A minibinder against an anthozoan P2X7 intracellular domain-containing protein

The starting design is a 63-residue helical minibinder set against a P2X purinoreceptor 7 intracellular domain-containing protein from Anthozoa. All structures and binding effects described here are computed from modelled interfaces, and none is measured.

Target sequence: MDEIHENQLSEVLPYQFEPKPDQNSNCSEYFTDSESQSSSNEDIGMKAFEAANAWRLDSLKWCHCGNCAVHNKVIENFCCKEKSLEYDEYDSLLSQAEEAGHQCLTCLPEFAENMLSQTVLKIDVCRYLEENWPLGDEDIERTHKLYHLVAYQRCSRWIFQILGKKRRRPFSSCIYAKIRQQFASPDGLYYTF

Starting binder: SEEKIEKAYNIIMEYDDLEEIKEQLEKAGVLDKETIEEIMMFLSIFEENAYYFPYDLVVLVLN

Here is the predicted structure of the unmutated complex.
Amino acid sequence: MDEIHENQLSEVLPYQFEPKPDQNSNCSEYFTDSESQSSSNEDIGMKAFEAANAWRLDSLKWCHCGNCAVHNKVIENFCCKEKSLEYDEYDSLLSQAEEAGHQCLTCLPEFAENMLSQTVLKIDVCRYLEENWPLGDEDIERTHKLYHLVAYQRCSRWIFQILGKKRRRPFSSCIYAKIRQQFASPDGLYYTF
Amino acid sequence: SEEKIEKAYNIIMEYDDLEEIKEQLEKAGVLDKETIEEIMMFLSIFEENAYYFPYDLVVLVLN
């Protein structure tokens, strides 16, 4: 019985050791929170993590923010309210959203203004094109891919600001959903190219 | 195909080091050299942010 997400009580409780020693809650947590590790350990831990959390692929019962989607990979299927229990940075943003009457940090105006704005993202996209692919080669598909990448980069800076340490931290489901929806649409960005 | 994408994604998620990821992608033999160079460029750009490489980027780059 994993009544996990319920609770708005922030009843995290002293449980980072989690009663399920199965890594049900944790290969990923260690994976997201810890330093790099040997590849063999990662391989075993990832499979166990995916098995323990595969139920997330079948529904949105774990979503309490209202904006999650079910994505193809287990690691991408966690609610921002779950992330706020693990990371102070998520908790801070979610608290700001709640003060404004929202349940999800993607409802903060700065999320859309800074991560979903083509005009804002273009500044970095153009820089990456100049730096990493020779001039004179226009590639509409590569440009489209870079909009996704830059949106994710800006989002990580928005949440964590200081990235002095190389740590793998997946985003919450709502963030993936909003970015994927924004840039997957042929809304004139690049699908008509 | 989906199989190539899943293999590449799993390699990217399993290893932390860009050089090791590149070696494993070459060893797996499911991507051509140009595709490997392209995905490694995106990984290099993204790695500075210390986040899991998003699955949709793997799909987009390999297609």

Residues numbered above 63 belong to the target, and lower numbers are the binder's unless stated otherwise. The binder's third helix lays M41, F42, I45 and F46 across a largely hydrophobic surface that includes Y128, W133, L146 and L149. Its last helix brings D56 to Y152 and R180, and L60 to K145 and H148. The end of its first helix and the following loop meet R168.

Each trial modifies the best design so far, called the reference. Changes carry forward only when the variant improves on it.

Trial 1 makes E38K+F46Y, and the predicted affinity for the target is much lower. E38 forms a salt bridge with R142, whereas lysine puts a positive charge near K145. Y46 keeps the phenylalanine's neighbours, L149, Y152 and Q153, but brings a hydroxyl to a partly nonpolar site. Charge repulsion and an awkwardly placed hydroxyl are both plausible costs.

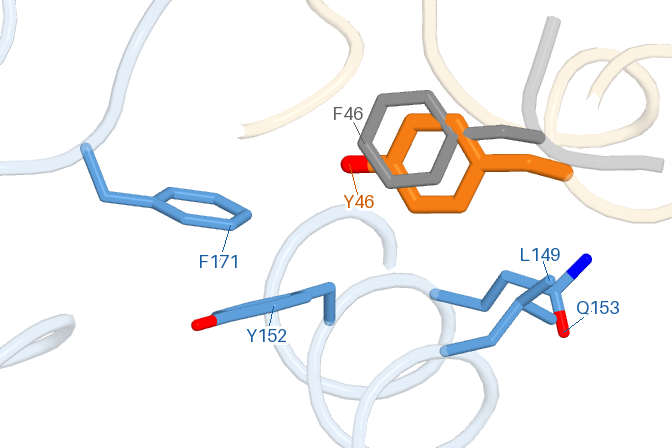
F46Y beside target residues L149, Y152, Q153 and F171, with the old side chain gray, the new one orange and the target's residues blue. Throughout, dashed lines are the polar contacts of just the one model drawn; the text goes by what most predictions agree on, which may be fewer bonds.

Trial 2 sets D56L+V61T against the reference, and modelled binding is weaker. Leucine lies against Y152 and Y176 but cannot make the aspartate's hydrogen bond to Y152 or its salt bridge with R180. Position 61 only grazes K145 in either form. The binder also shifts and loses polar links to R168. The missing carboxylate is the likelier cause.

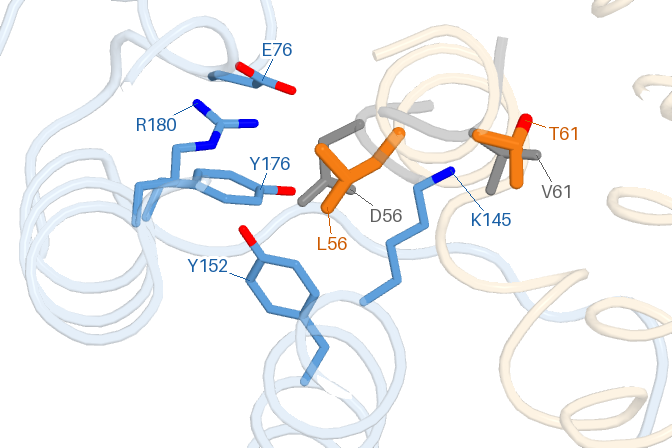
D56L+V61T near target residues K145, Y152, Y176 and R180, with the old binder overlaid on the new pose.

In trial 3, swapping Y9Q+F46Y into the reference severely impairs predicted binding. Y9 normally rests against K73 in the first helix, but the variant cannot be placed reliably, so its contacts are unknown. F46Y is common to two large losses, which casts suspicion on the hydroxyl without isolating it.

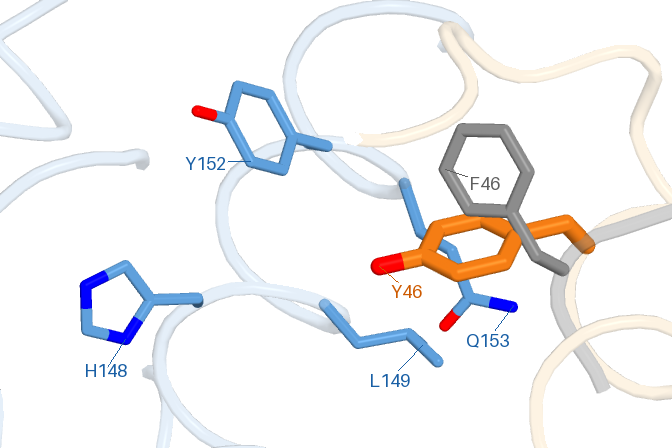
F46Y near target residues L149, Y152 and Q153, with the variant overlaid on the earlier pose.

Trial 4's D16N+I45F variant looks, in the model, neither better nor worse than the reference. The loop residue at 16 trades a salt bridge with R168 for a hydrogen bond to the target's E42. In a shifted pose, F45 keeps Y128 and L149 and reaches V150, but leaves N132 and W133. Gains and losses may cancel, and the starting design remains the reference.

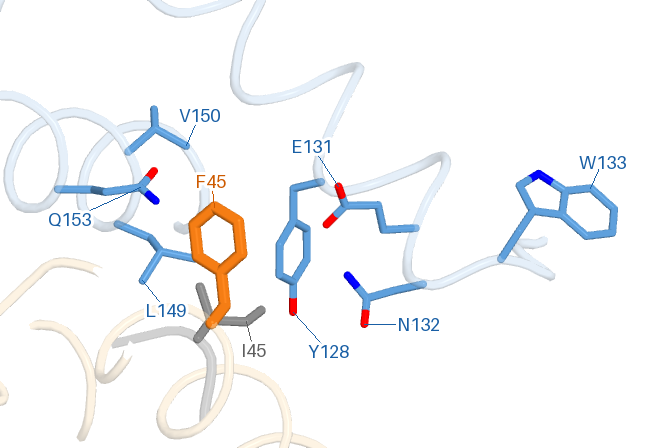
I45F among target residues Y128, N132, W133, L149 and V150.

Trial 5 builds F42I+N49Q from the reference and is predicted to be the weaker binder. The F42 ring spans W133, K145, L146 and L149, while isoleucine reaches only L149. Nearby I45 also loses much of its packing. In the fourth helix, Q49 keeps the asparagine's contact with Q153 and adds L163, apparently too little to offset the poorly filled hydrophobic patch.

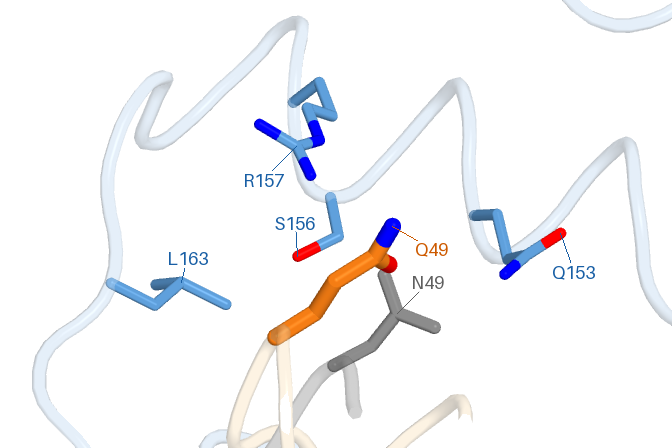
N49Q beside target residues Q153, S156, R157 and L163.

Following Y51M+Y55K+L60D in trial 6, the modelled complex is less stable. Y51 sits among S156, F160, R169, P170 and F171, where methionine finds no lasting partner. K55 only brushes the target, giving up the tyrosine's packing against N72 and K73. D60 stays with K145 but loses H148, and the binder moves. Any of these losses of nonpolar surface could contribute.

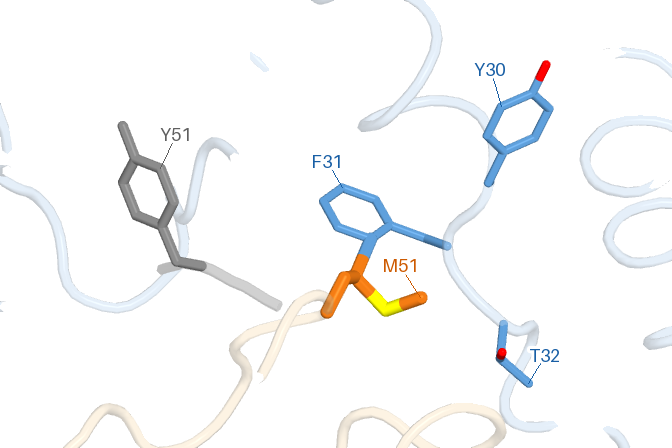
Y51M near the target's Y30, F31 and T32, with the old binder overlaid on the new pose.

After F46S+E47D in trial 7, the computed affinity is lower. Serine is too small to cover L149, Y152 and Q153 as the ring does. The shorter acid at loop position 47 pairs with R168 instead of K166, while Y15 and D16 lose their links to R168. Both lost packing and competition for that arginine could be involved.

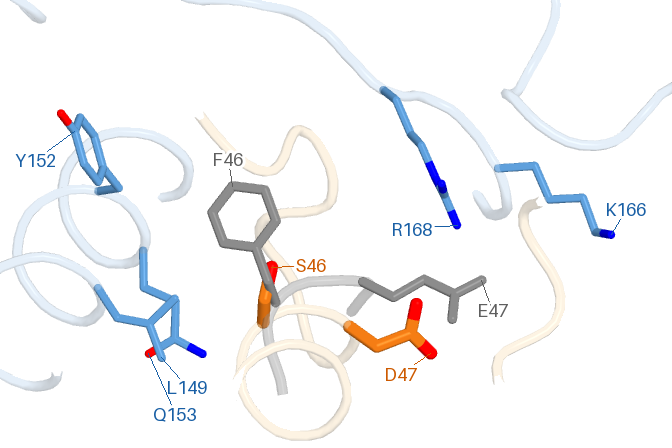
F46S+E47D with target residues L149, Y152, Q153, K166 and R168.

Trial 8 compares E6K+L60R with the reference, and predicted binding is far weaker. The model settles on no dependable arrangement. In the reference, E6 pairs with K73 and L60 lies against K145 and H148. Both changes put positive charge near a target lysine, so repulsion is a possible explanation.

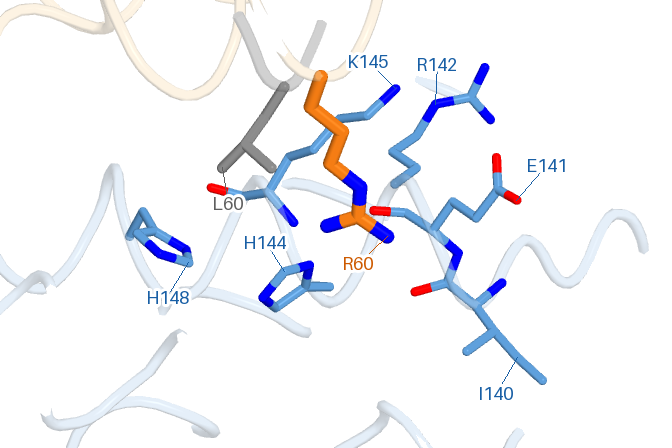
L60R near target residues R142, H144, K145 and H148, with the variant overlaid on the earlier pose.

In trial 9, introducing T35Q+N49S boosts predicted binding, and this variant becomes the reference. Position 35, in the third helix, has no consistent target contact before or after. Serine gives up the asparagine's contact with Q153, and Y51 loses F160 and R169. The contacts do not explain the gain.

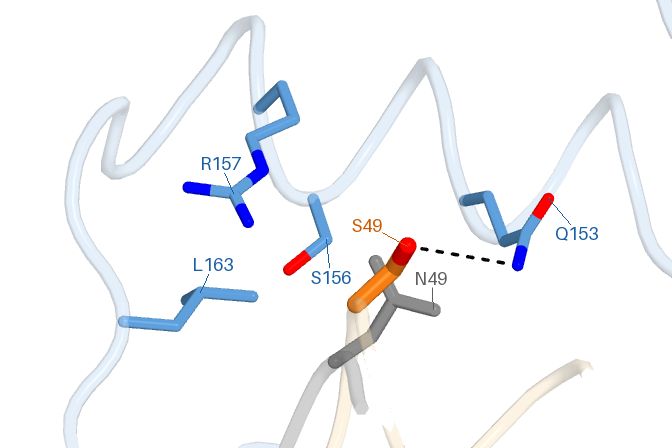
N49S near target residues Q153, S156, R157 and L163.

Trial 10's F46P+Y52L+L60T variant looks like a much worse binder in the model, which cannot position it with any certainty. Proline removes the F46 ring and may distort the third helix. Leucine cannot supply the hydrogen bond that Y52 now makes to E76, and threonine offers H148 less nonpolar surface than L60 does. Their individual effects cannot be separated.

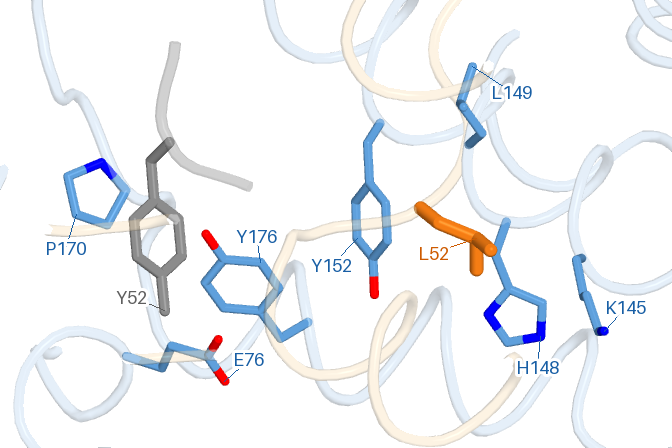
Y52L near target residues E76, Y152, P170 and Y176, with the variant overlaid on the earlier pose.

Trial 11 builds F42I+S49Q+L60E from the reference and is by far the weaker binder in the prediction. As in trial 5, I42 reaches only L149, and I45 comes away from N132 and W133. Q49 gains Q153 and R157, while E60 touches K145 but loses H148 and the backbone hydrogen bond to K145. The recurring pattern suggests that F42 supports its neighbour's packing, though Q49 is present both times.

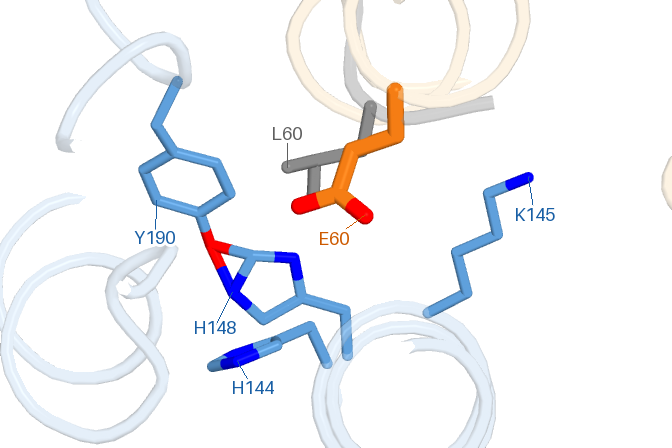
L60E beside target residues H144, K145, H148 and Y190.

Following E6K+E14T+S49Y in trial 12, the modelled complex is more stable, and all three changes carry forward. T14 removes a negative charge that sat close to the target's D43, plausibly easing repulsion. Y49 lies along Q153, R157 and L163 and hydrogen-bonds to R157, where serine had no regular partner. K6 gives up the salt bridge with K73. The pose shifts, with E38 moving from R142 to K145 and F46 reaching Y128. Since E6K is tolerated here, L60R becomes the likelier source of the loss in trial 8.

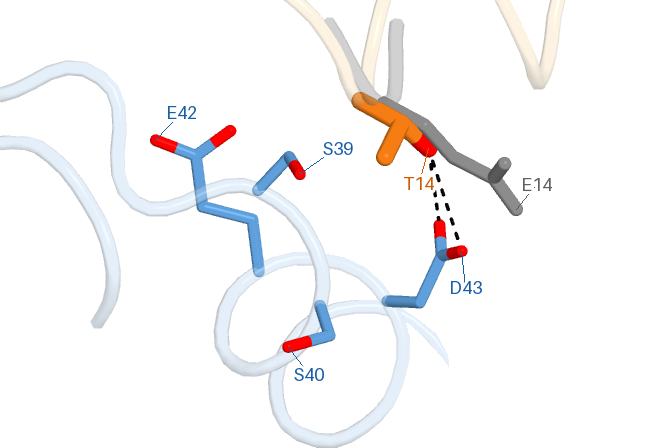
E14T beside the target's S39, S40, E42 and D43.

After I45L+Y49F in trial 13, the predicted affinity is much lower. Leucine keeps Y128 but loses N132 and W133, suggesting that isoleucine's branching fits this surface better. F49 retains the tyrosine's packing without its hydrogen bond to R157. Contacts between the binder's C-terminal end and Y191 and F193 also drop away.

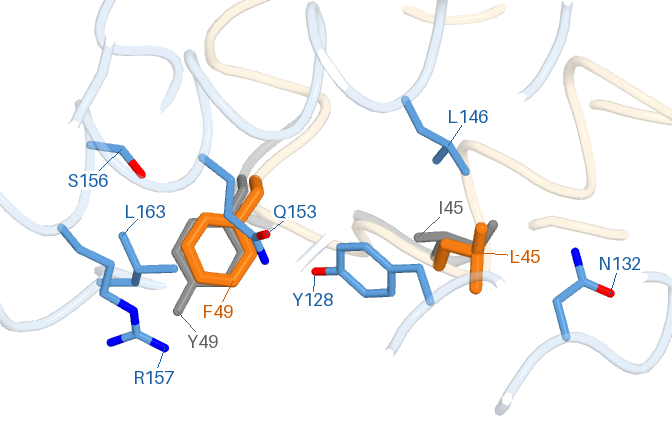
I45L+Y49F with target residues Y128, N132, Q153, R157 and L163.

Trial 14 sets E2Q+Y49S against the reference, and computed binding is stronger, making this the new reference. Position 2 stays clear of the target in both forms. S49 touches only Q153, while neighbouring E48 gains contacts with L163 and K165 and a hydrogen bond to the K166 backbone. The smaller side chain may let the fourth helix settle against that loop. The R157 hydrogen bond appears dispensable, which points toward I45L in trial 13.

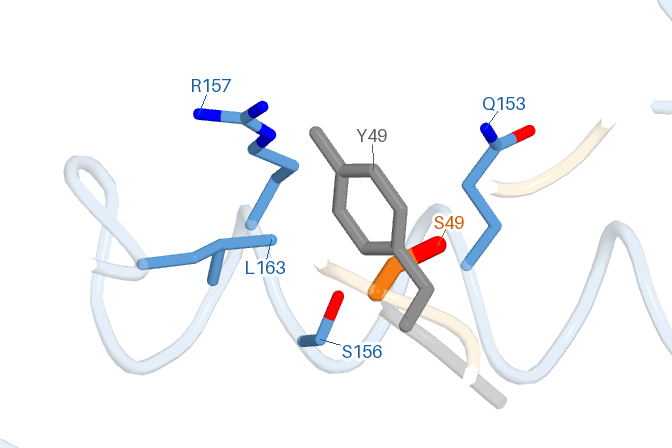
Y49S beside target residues Q153, S156, R157 and L163.

In trial 15, swapping in Y9R+Y52F+Y55W sharply impairs predicted binding. R9 replaces packing against K73 with a like charge beside it. In the reference, Y52 now sits among S156, F160, L163, R169 and F171 and hydrogen-bonds to the L163 backbone. Phenylalanine loses that bond, along with F160 and R169. W55 keeps the tyrosine's partners, K73 and F193, but the binder shifts and I12 and Y15 lose their backbone bonds to R168. The new charge and the missing hydroxyl are both reasonable suspects.

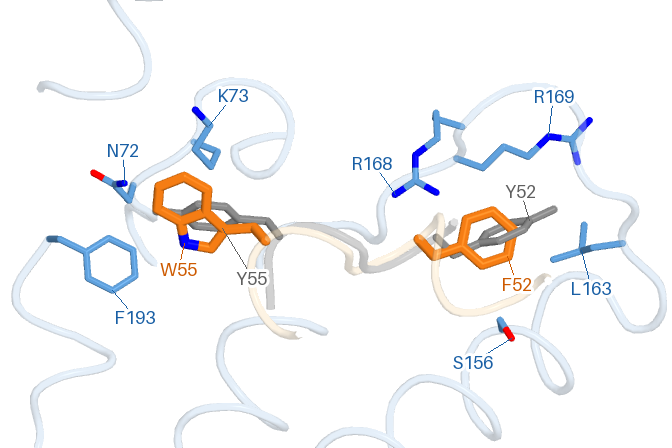
Y52F+Y55W with target residues K73, S156, L163, R169 and F193.

Trial 16's F53K+L60Q variant looks far worse than the reference in the model, and no reliable binding geometry emerges. In the reference, loop residue F53 nestles among L149, Y152, Q153 and F171, while L60 contacts K145, H148, L149, Y191 and F193. Charged or polar side chains probably suit these enclosed sites poorly.

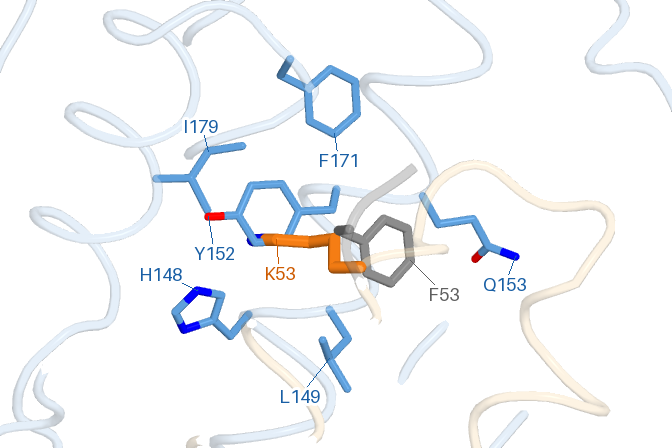
F53K near target residues L149, Y152, Q153 and F171, with the variant overlaid on the earlier pose.

The best design overall comes from trial 14 and differs from the start by E2Q+E6K+E14T+T35Q+N49S. It is predicted to bind far better than the start, with a confidently modelled interface.

Final binder: SQEKIKKAYNIIMTYDDLEEIKEQLEKAGVLDKEQIEEIMMFLSIFEESAYYFPYDLVVLVLN

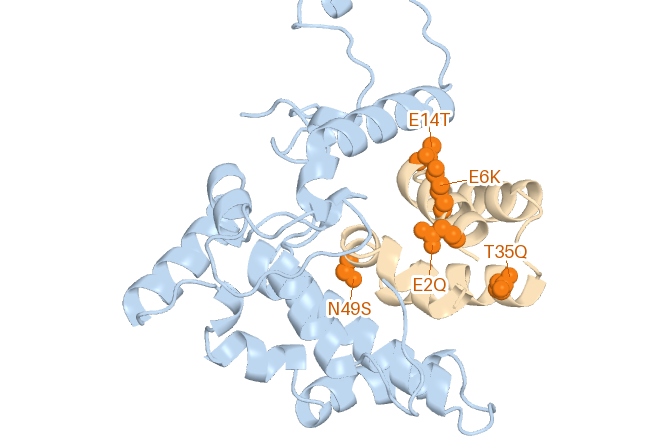
The whole final complex, with the target pale blue, the binder pale orange and the side chains that differ from the start shown as orange spheres.

The predictions favor a hydrophobic centre on the target surface around Y128, W133, L146, L149 and Y152. That means phenylalanine at binder positions 42, 46 and 53, isoleucine at 45 (though phenylalanine is tolerated alongside D16N), and leucine at 60. Every variant with a polar or charged residue at 60 fares worse. Around this centre, they favor tyrosine at 9 against K73 and at 52 against the L163 loop, an acid at 38 for K145, and aspartate at 56 for Y152 and R180. The binder's 12–16 segment holds R168 through backbone hydrogen bonds and the D16 salt bridge.

At the edges, the predictions favor a neutral residue at 14, near the target's acidic E42 and D43, and serine at 49 beside E48's contacts with the loop. They disfavor shrinking the central rings, adding a hydroxyl at 46, and placing positive charge at 9, 38 or 60 beside the target's lysines. Because every trial combines changes, these preferences are inferences, best supported where the same pattern recurs.